# A nanobody against holo-[acyl-carrier-protein] synthase, mutation by mutation

The starting design is a nanobody that lays its CDR3 loop along a strand of holo-[acyl-carrier-protein] synthase from Actinomycetota. The structures here are computed, and the effect of each mutation is inferred from how a predictive model rates the interface, not from measurement.

Target sequence: MIRGIGVDIVDLARFTRQVERTPGLIPRLFAVGERGLPVHSLAGRFAAKEALIKALGDSVGTTWQELEIASDAHGNPGFVLHPSLTAVMASRGITSLHVTMTHDAGVACAFVVVEGDA

Starting nanobody: QVQLVESGGGMVQPGGSLRLSCAASGFAISKSNMSWVRRAPGKGPEWVSTIMKRDGPASYADSVKGRFTISRDNAKNTLYLQMNSLKPEDTALYYCTAGLNETVDGHSILRAYWGQGTQVTVSS

Predicted complex (target, then binder):
Amino acid sequence: MIRGIGVDIVDLARFTRQVERTPGLIPRLFAVGERGLPVHSLAGRFAAKEALIKALGDSVGTTWQELEIASDAHGNPGFVLHPSLTAVMASRGITSLHVTMTHDAGVACAFVVVEGDA
Amino acid sequence: QVQLVESGGGMVQPGGSLRLSCAASGFAISKSNMSWVRRAPGKGPEWVSTIMKRDGPASYADSVKGRFTISRDNAKNTLYLQMNSLKPEDTALYYCTAGLNETVDGHSILRAYWGQGTQVTVSS
């Protein structure tokens, strides 16, 4: 059963300027394993983190770094099950997270669905 | 079919030890982050410990650091939690959990699987 849906759009040019102007932004928003990615990929991952927060309804109990996204062997990005995310999913009866991302027309967009049993 | 089955719980006096086991089937535990989560009476779930996939590092909640050790045996496909110096506050139903990623056309799914739990009771 769908328990939440979130979407977020990030302007790539604005995100790039924010990263360039603010040296501590990348370590504040991204896990160590994410920080080596190109800025357009970071923008997509930031959109995914925002979309997940919207799908959950708030960010209580998590940090930006704990909403980590990693690529599988086929390059498909998916959420990493960190301890805080485990606790949030359990407390809300959420059993799965769906995510997809795309880039077009100067923006990154991410869409998240959270599901629970019944 | 993915299954997680916990065992090894029981009643123990304060200061005692228990070793919990989680037998996994339907996936290789080496490819997943594996966690222990506990639920004390009247409380929500509390994360206890995680061991990262592919022989990655272990991490612990502050309340159990130095007393609990998470480990796994990939050949037996079994996760363990060694619990030493047990306190009454450790009384809870202990769950094993795994996050598995599925790739489908157009998106990725992270699924959380849970066992039924094993009861640990620490009382004098």

Residues are numbered sequentially along each chain, not by an antibody scheme. In CDR3, Ser108, Leu110 and Ala112 make main-chain hydrogen bonds with target Val99, Leu97 and Thr95, respectively, much as a neighboring strand would in a sheet. Earlier in the loop, Asn101 and Thr103 reach the target between Asp72 and Phe79. To one side, framework residues Pro45, Trp47 and Trp114 rest against a helical stretch running from target Pro83 to Ser91. This design is the current lead as we begin.

## 1. H107F

H107F gives a large predicted loss. In the current lead, binder His107 hydrogen-bonds to target His98 and lies against both that residue and Thr100. Phenylalanine keeps a flat ring but has no polar side-chain atoms, so the missing bond is a plausible cause, although the mutant cannot be placed reliably enough to check.

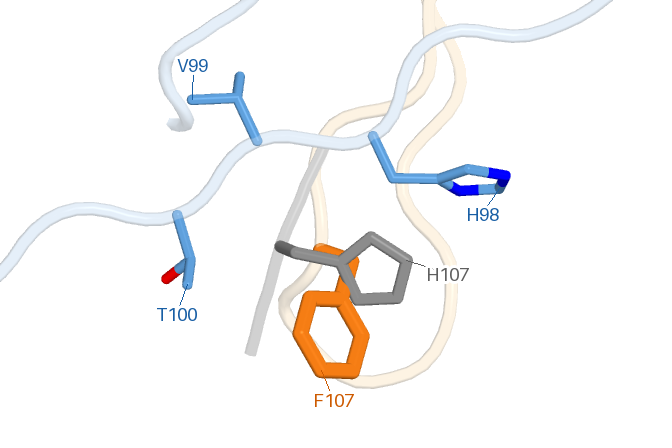
H107F beside target His98, Val99 and Thr100, with the old side chain gray, the new one orange and the target's residues blue. The close-ups each come from a single predicted structure, whose polar contacts are dashed; the text goes by what most predictions agree on, which may be fewer bonds.

## 2. N101H

With N101H, the result is a predicted loss. Binder Asn101 hydrogen-bonds to the backbone of target Phe79, a partner with little freedom to adjust. The mutant's pose is uncertain, but histidine is bulkier and holds its polar atoms elsewhere, so it probably cannot meet the same geometry.

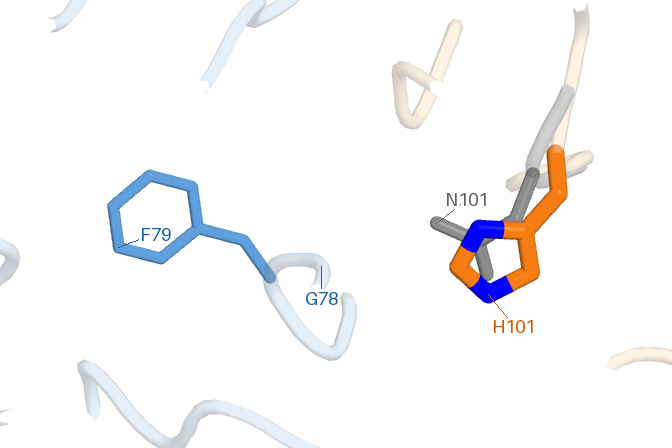
N101H laid onto the earlier design's pose, near target Gly78 and Phe79.

## 3. R111L

A large predicted loss follows from R111L. Binder Arg111 simply rests against target Ser96, and the mutant has no dependable pose, so the contacts do not explain so large an effect. Perhaps a hydrophobic leucine is poorly suited to this polar spot.

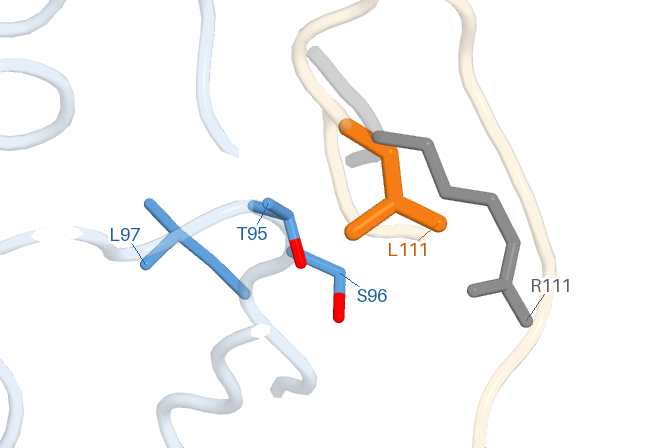
R111L superimposed on the earlier design's pose, alongside target Thr95, Ser96 and Leu97.

## 4. G106L

G106L comes out as a large predicted loss. Binder Gly106 uses its backbone to hydrogen-bond with target Thr100. Glycine can adopt backbone angles that are costly for other residues, so leucine may distort the loop as it approaches the strand. With the mutant's placement unresolved, that remains an inference.

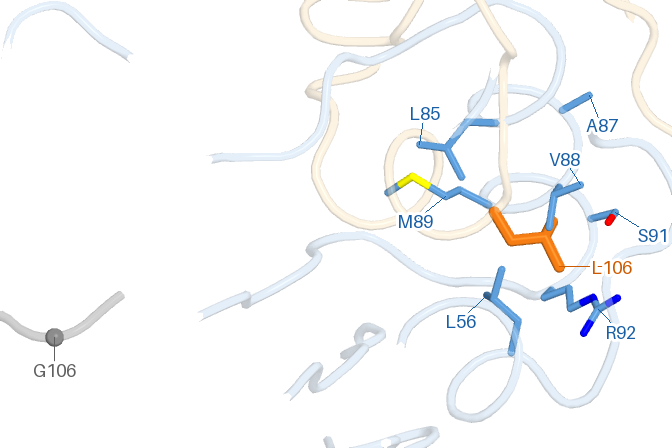
G106L laid onto the earlier design's pose, with target residues including Leu56, Leu85, Val88 and Arg92.

## 5. A112Y

For A112Y, the predicted loss is large. Binder Ala112 pairs with target Thr95 through the main chain. No trustworthy arrangement emerges for the mutant, but a broad, rigid tyrosine ring may be hard to fit between the target's strand and helix while keeping that pairing.

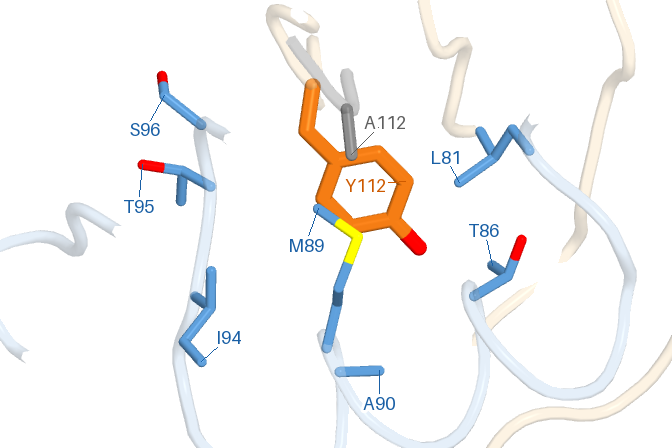
A112Y among target residues including Leu81, Thr86, Met89 and Thr95.

## 6. L110I

The mutation L110I produces a large predicted loss. Binder Leu110 does two jobs: its side chain nestles among target Phe79, Leu81 and Leu97, and its backbone pairs with that same Leu97. Isoleucine has the same size and similar hydrophobicity but branches nearer the backbone. The mutant's pose is unreliable, yet the result suggests that this patch selects for shape as well as greasiness.

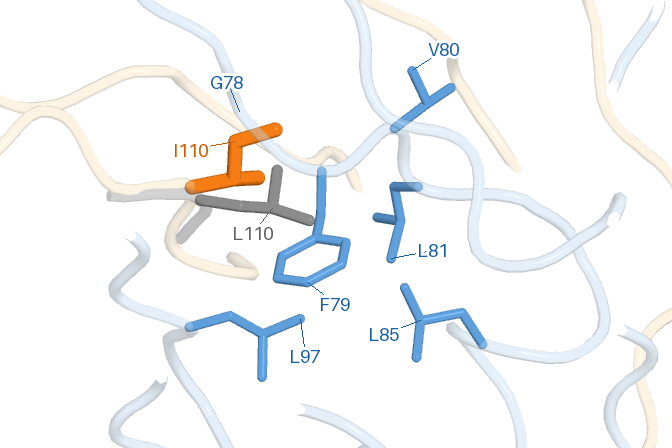
L110I overlaid on the earlier design's pose, with target residues including Phe79, Leu81 and Leu97.

## 7. N101P

N101P brings a large predicted loss, beyond that seen with histidine. Proline has no polar side chain to replace the bond from binder Asn101 to the target Phe79 backbone, and its ring restricts the loop. That added constraint could account for the heavier penalty, though the mutant's own contacts cannot be read with confidence.

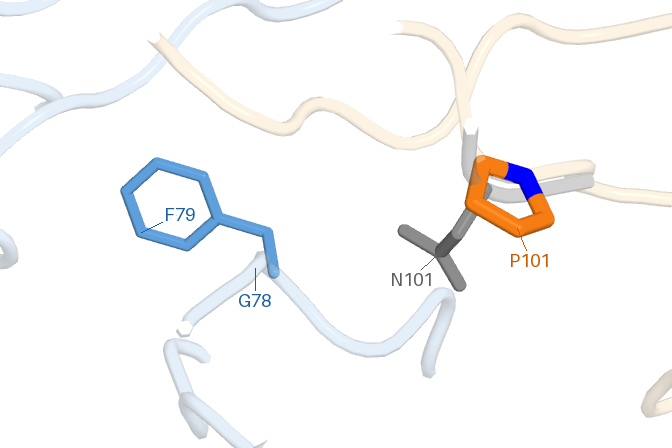
N101P placed on the earlier design's pose, next to target Gly78 and Phe79.

## 8. A112P

The A112P mutant shows a large predicted loss. Binder Ala112 holds target Thr95 through a backbone hydrogen bond, and proline, lacking an amide hydrogen, is a poor residue for strand pairing. The mutant has no settled pose, but disruption of this end of the pairing is a likely explanation.

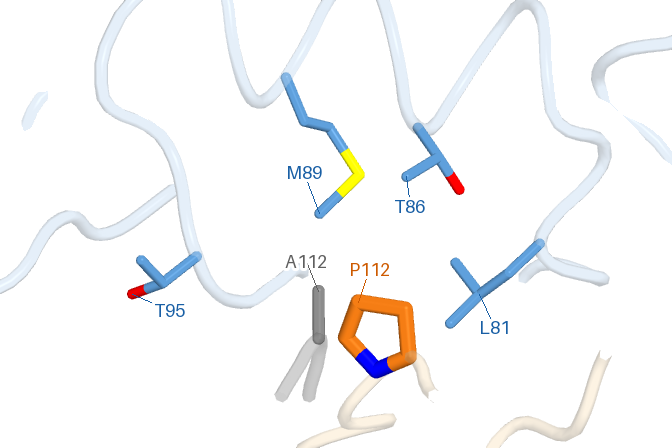
A112P with target Leu81, Thr86, Met89 and Thr95.

## 9. H107S

H107S registers a predicted loss, milder than that of H107F. Serine is probably too short to cover target His98 and Thr100 as binder His107 does, although its placement is uncertain. Together, the two mutants suggest that this position needs both polarity and reach, and that a ring alone is the poorer substitute. The starting design remains the current lead.

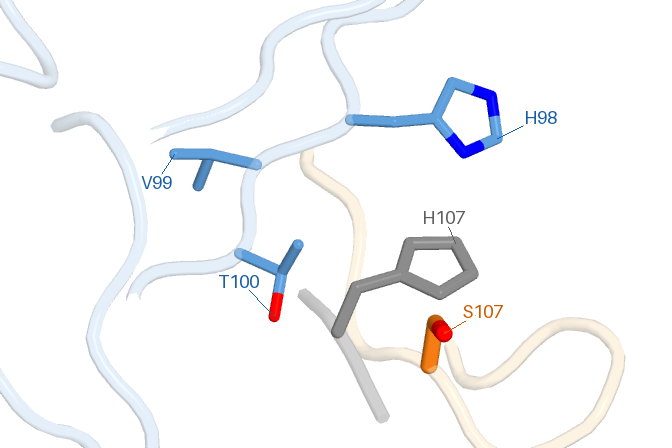
H107S laid onto the earlier design's pose, by target His98, Val99 and Thr100.

## 10. T103R

T103R gives a large predicted gain, and the mutant becomes the current lead. Binder Thr103 hydrogen-bonds to target Asp72 and touches Asn76. Arginine gives up the Asp72 bond and instead both lies against Asn76 and hydrogen-bonds to it. One might expect a salt bridge with the aspartate, but none appears. The benefit seems to come from a longer polar side chain engaging target Asn76 more fully.

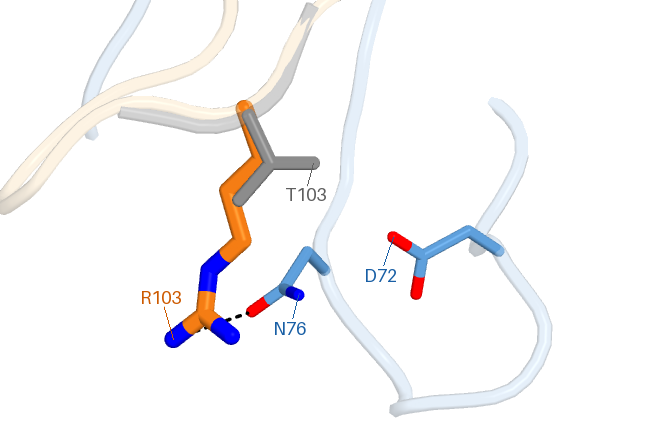
T103R with target Asp72 and Asn76.

## 11. S108T

Adding S108T yields a predicted gain, and it is carried forward with T103R. Binder Ser108 hydrogen-bonds to the backbone of target Pro77 and pairs its own main chain with target Val99. Threonine preserves both bonds and adds packing against target Pro77 and Gly78. Its extra methyl group probably fills a small space, and its preference for extended backbone conformations may also help.

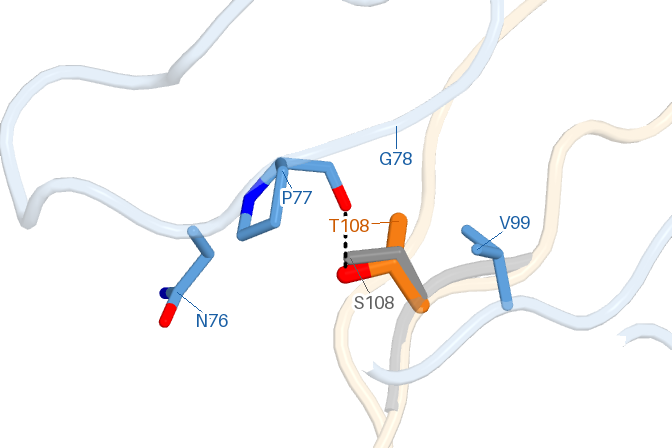
S108T beside target Asn76, Pro77, Gly78 and Val99.

## 12. I109V

I109V leaves the prediction essentially unchanged, so the current lead keeps Ile109. Both side chains lean on target His98, and both branch at the beta carbon, which suits a strand. The extra carbon of isoleucine apparently contributes little.

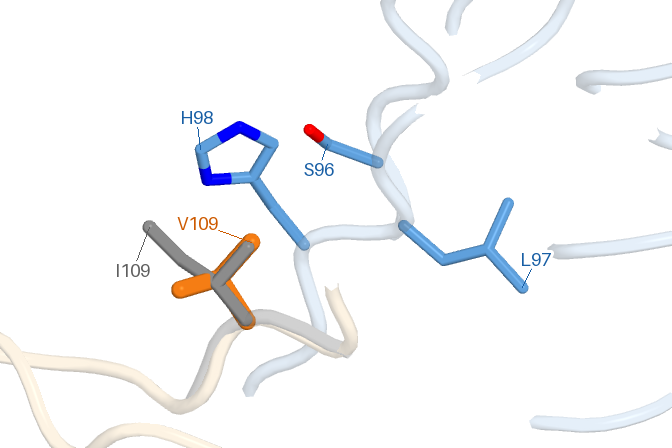
I109V alongside target Ser96, Leu97 and His98.

## 13. A112M

With A112M comes a large predicted gain, and the mutation joins T103R/S108T in the current lead. Binder Met112 keeps alanine's backbone bond to target Thr95 and now reaches target Leu81 and Met89. Elsewhere, binder Trp47 picks up a contact with target Thr86. Given the losses with tyrosine and proline, the site appears to favor a slender, flexible hydrophobic chain that can fill the space without disturbing the strand pairing.

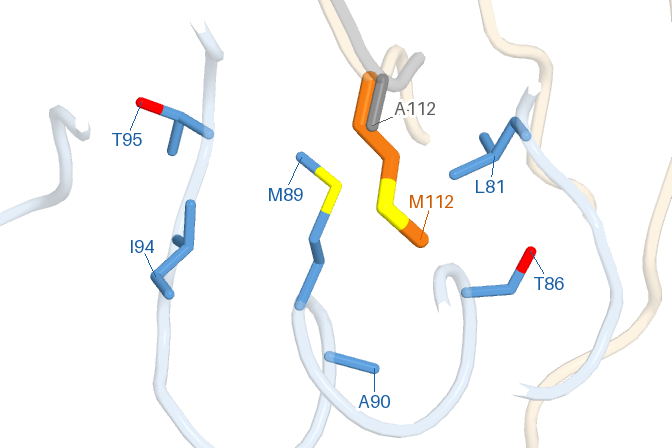
A112M among target Leu81, Thr86, Met89, Ala90, Ile94 and Thr95.

## 14. N33D

N33D, in CDR1, makes for a predicted gain and is kept in the current lead. Before the mutation, binder Asn33 hydrogen-bonds to the backbone of target Leu81; afterward, Asp33 sits against Leu81 without that bond. This exchange does not obviously explain the gain, and the new negative charge has no salt-bridge partner on the target in the model.

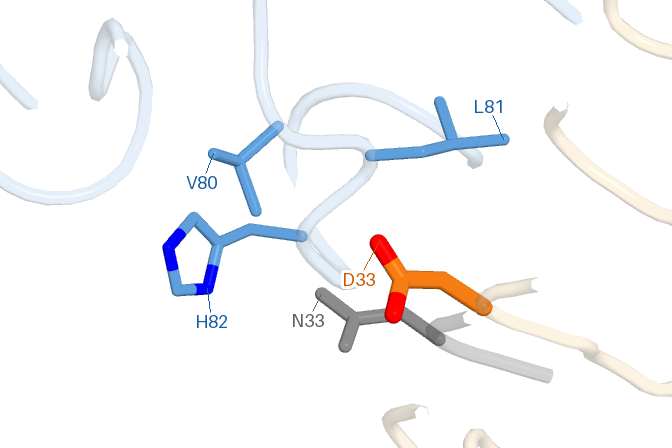
N33D near target Val80, Leu81 and His82.

## 15. A98Y

A98Y, at the base of CDR3, causes a large predicted loss and is not retained. Binder Ala98 only grazes target Leu81, and tyrosine finds no consistent contact with the target. The changes appear elsewhere: binder Met112 loses target Leu81 and Thr86, both of which it touches in the current lead, and binder Pro45 loses target Ser91, while binder Val37 gains target Ala90. The bulky ring probably shifts how the nanobody sits against the helix.

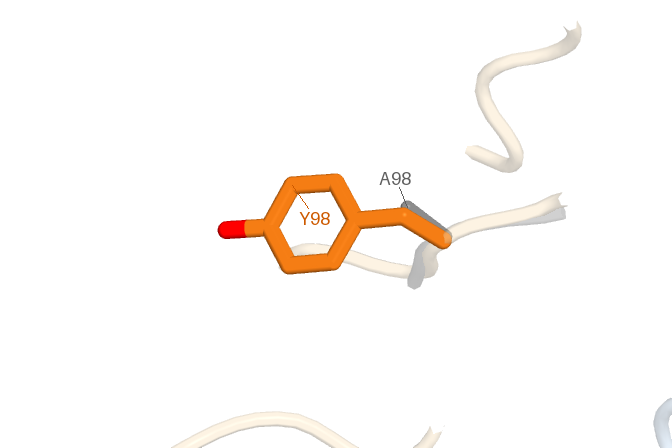
Close-up of A98Y, with no target residue near enough to be drawn.

## 16. R103Q

The predicted effect of R103Q is about neutral, and Arg103 stays in the current lead. Glutamine reproduces both the hydrogen bond and the packing with target Asn76. Since it is uncharged, the earlier gain over threonine more likely reflects reach and hydrogen bonding than positive charge.

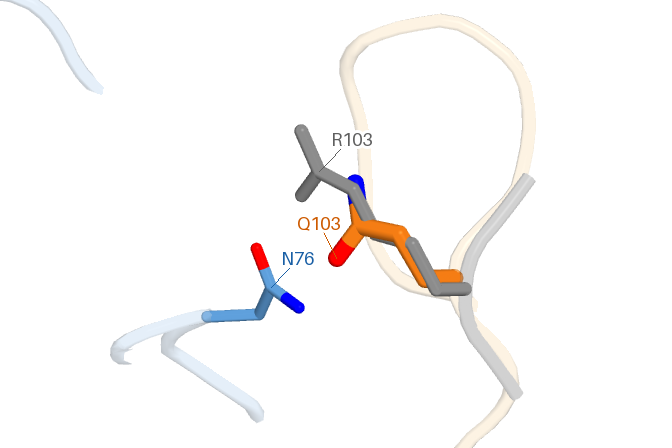
R103Q next to target Asn76.

## The final design and what the target favors

The best design overall is N33D/T103R/S108T/A112M, a large predicted gain over the start, with a confidently modelled interface.

Final nanobody: QVQLVESGGGMVQPGGSLRLSCAASGFAISKSDMSWVRRAPGKGPEWVSTIMKRDGPASYADSVKGRFTISRDNAKNTLYLQMNSLKPEDTALYYCTAGLNERVDGHTILRMYWGQGTQVTVSS

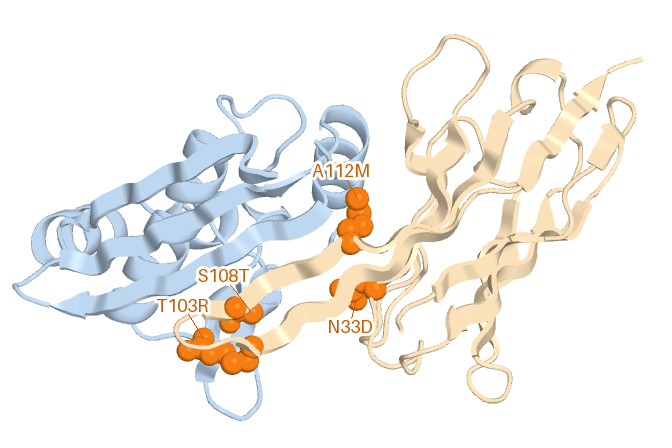
The whole final complex, with the target pale blue, the binder pale orange and the side chains that differ from the start shown as orange spheres.

The predictions favor a CDR3 that pairs its backbone with target Val99, Leu97 and Thr95 and carries closely fitted side chains along that stretch. On the binder, this means threonine at 108, offering a hydroxyl and a methyl near target Pro77 and Gly78; leucine at 110, against target Phe79, Leu81 and Leu97; and methionine at 112, reaching target Leu81, Thr86 and Met89.

Around that core, they favor polar binder residues: Asn101 for the target Phe79 backbone, arginine or glutamine at 103 for target Asn76, and His107 for target His98. Binder position 109 accepts isoleucine or valine, and aspartate is preferred to asparagine at 33 for reasons that remain unclear. The final model also has the framework against the target helix, binder Thr50 and Met52 on target Pro83 and His82, and a salt bridge from binder Arg54 to target Glu68, though no mutant tests those binder positions.

The binder changes to avoid, by these predictions, are proline at 101 or 112, tyrosine at 98 or 112, and leucine in place of Gly106 or Arg111. Even modest-looking swaps, such as isoleucine at 110, histidine at 101, or phenylalanine or serine at 107, are predicted losses. Added bulk appears to help where it reaches nearby target surface and leaves the backbone pairing intact.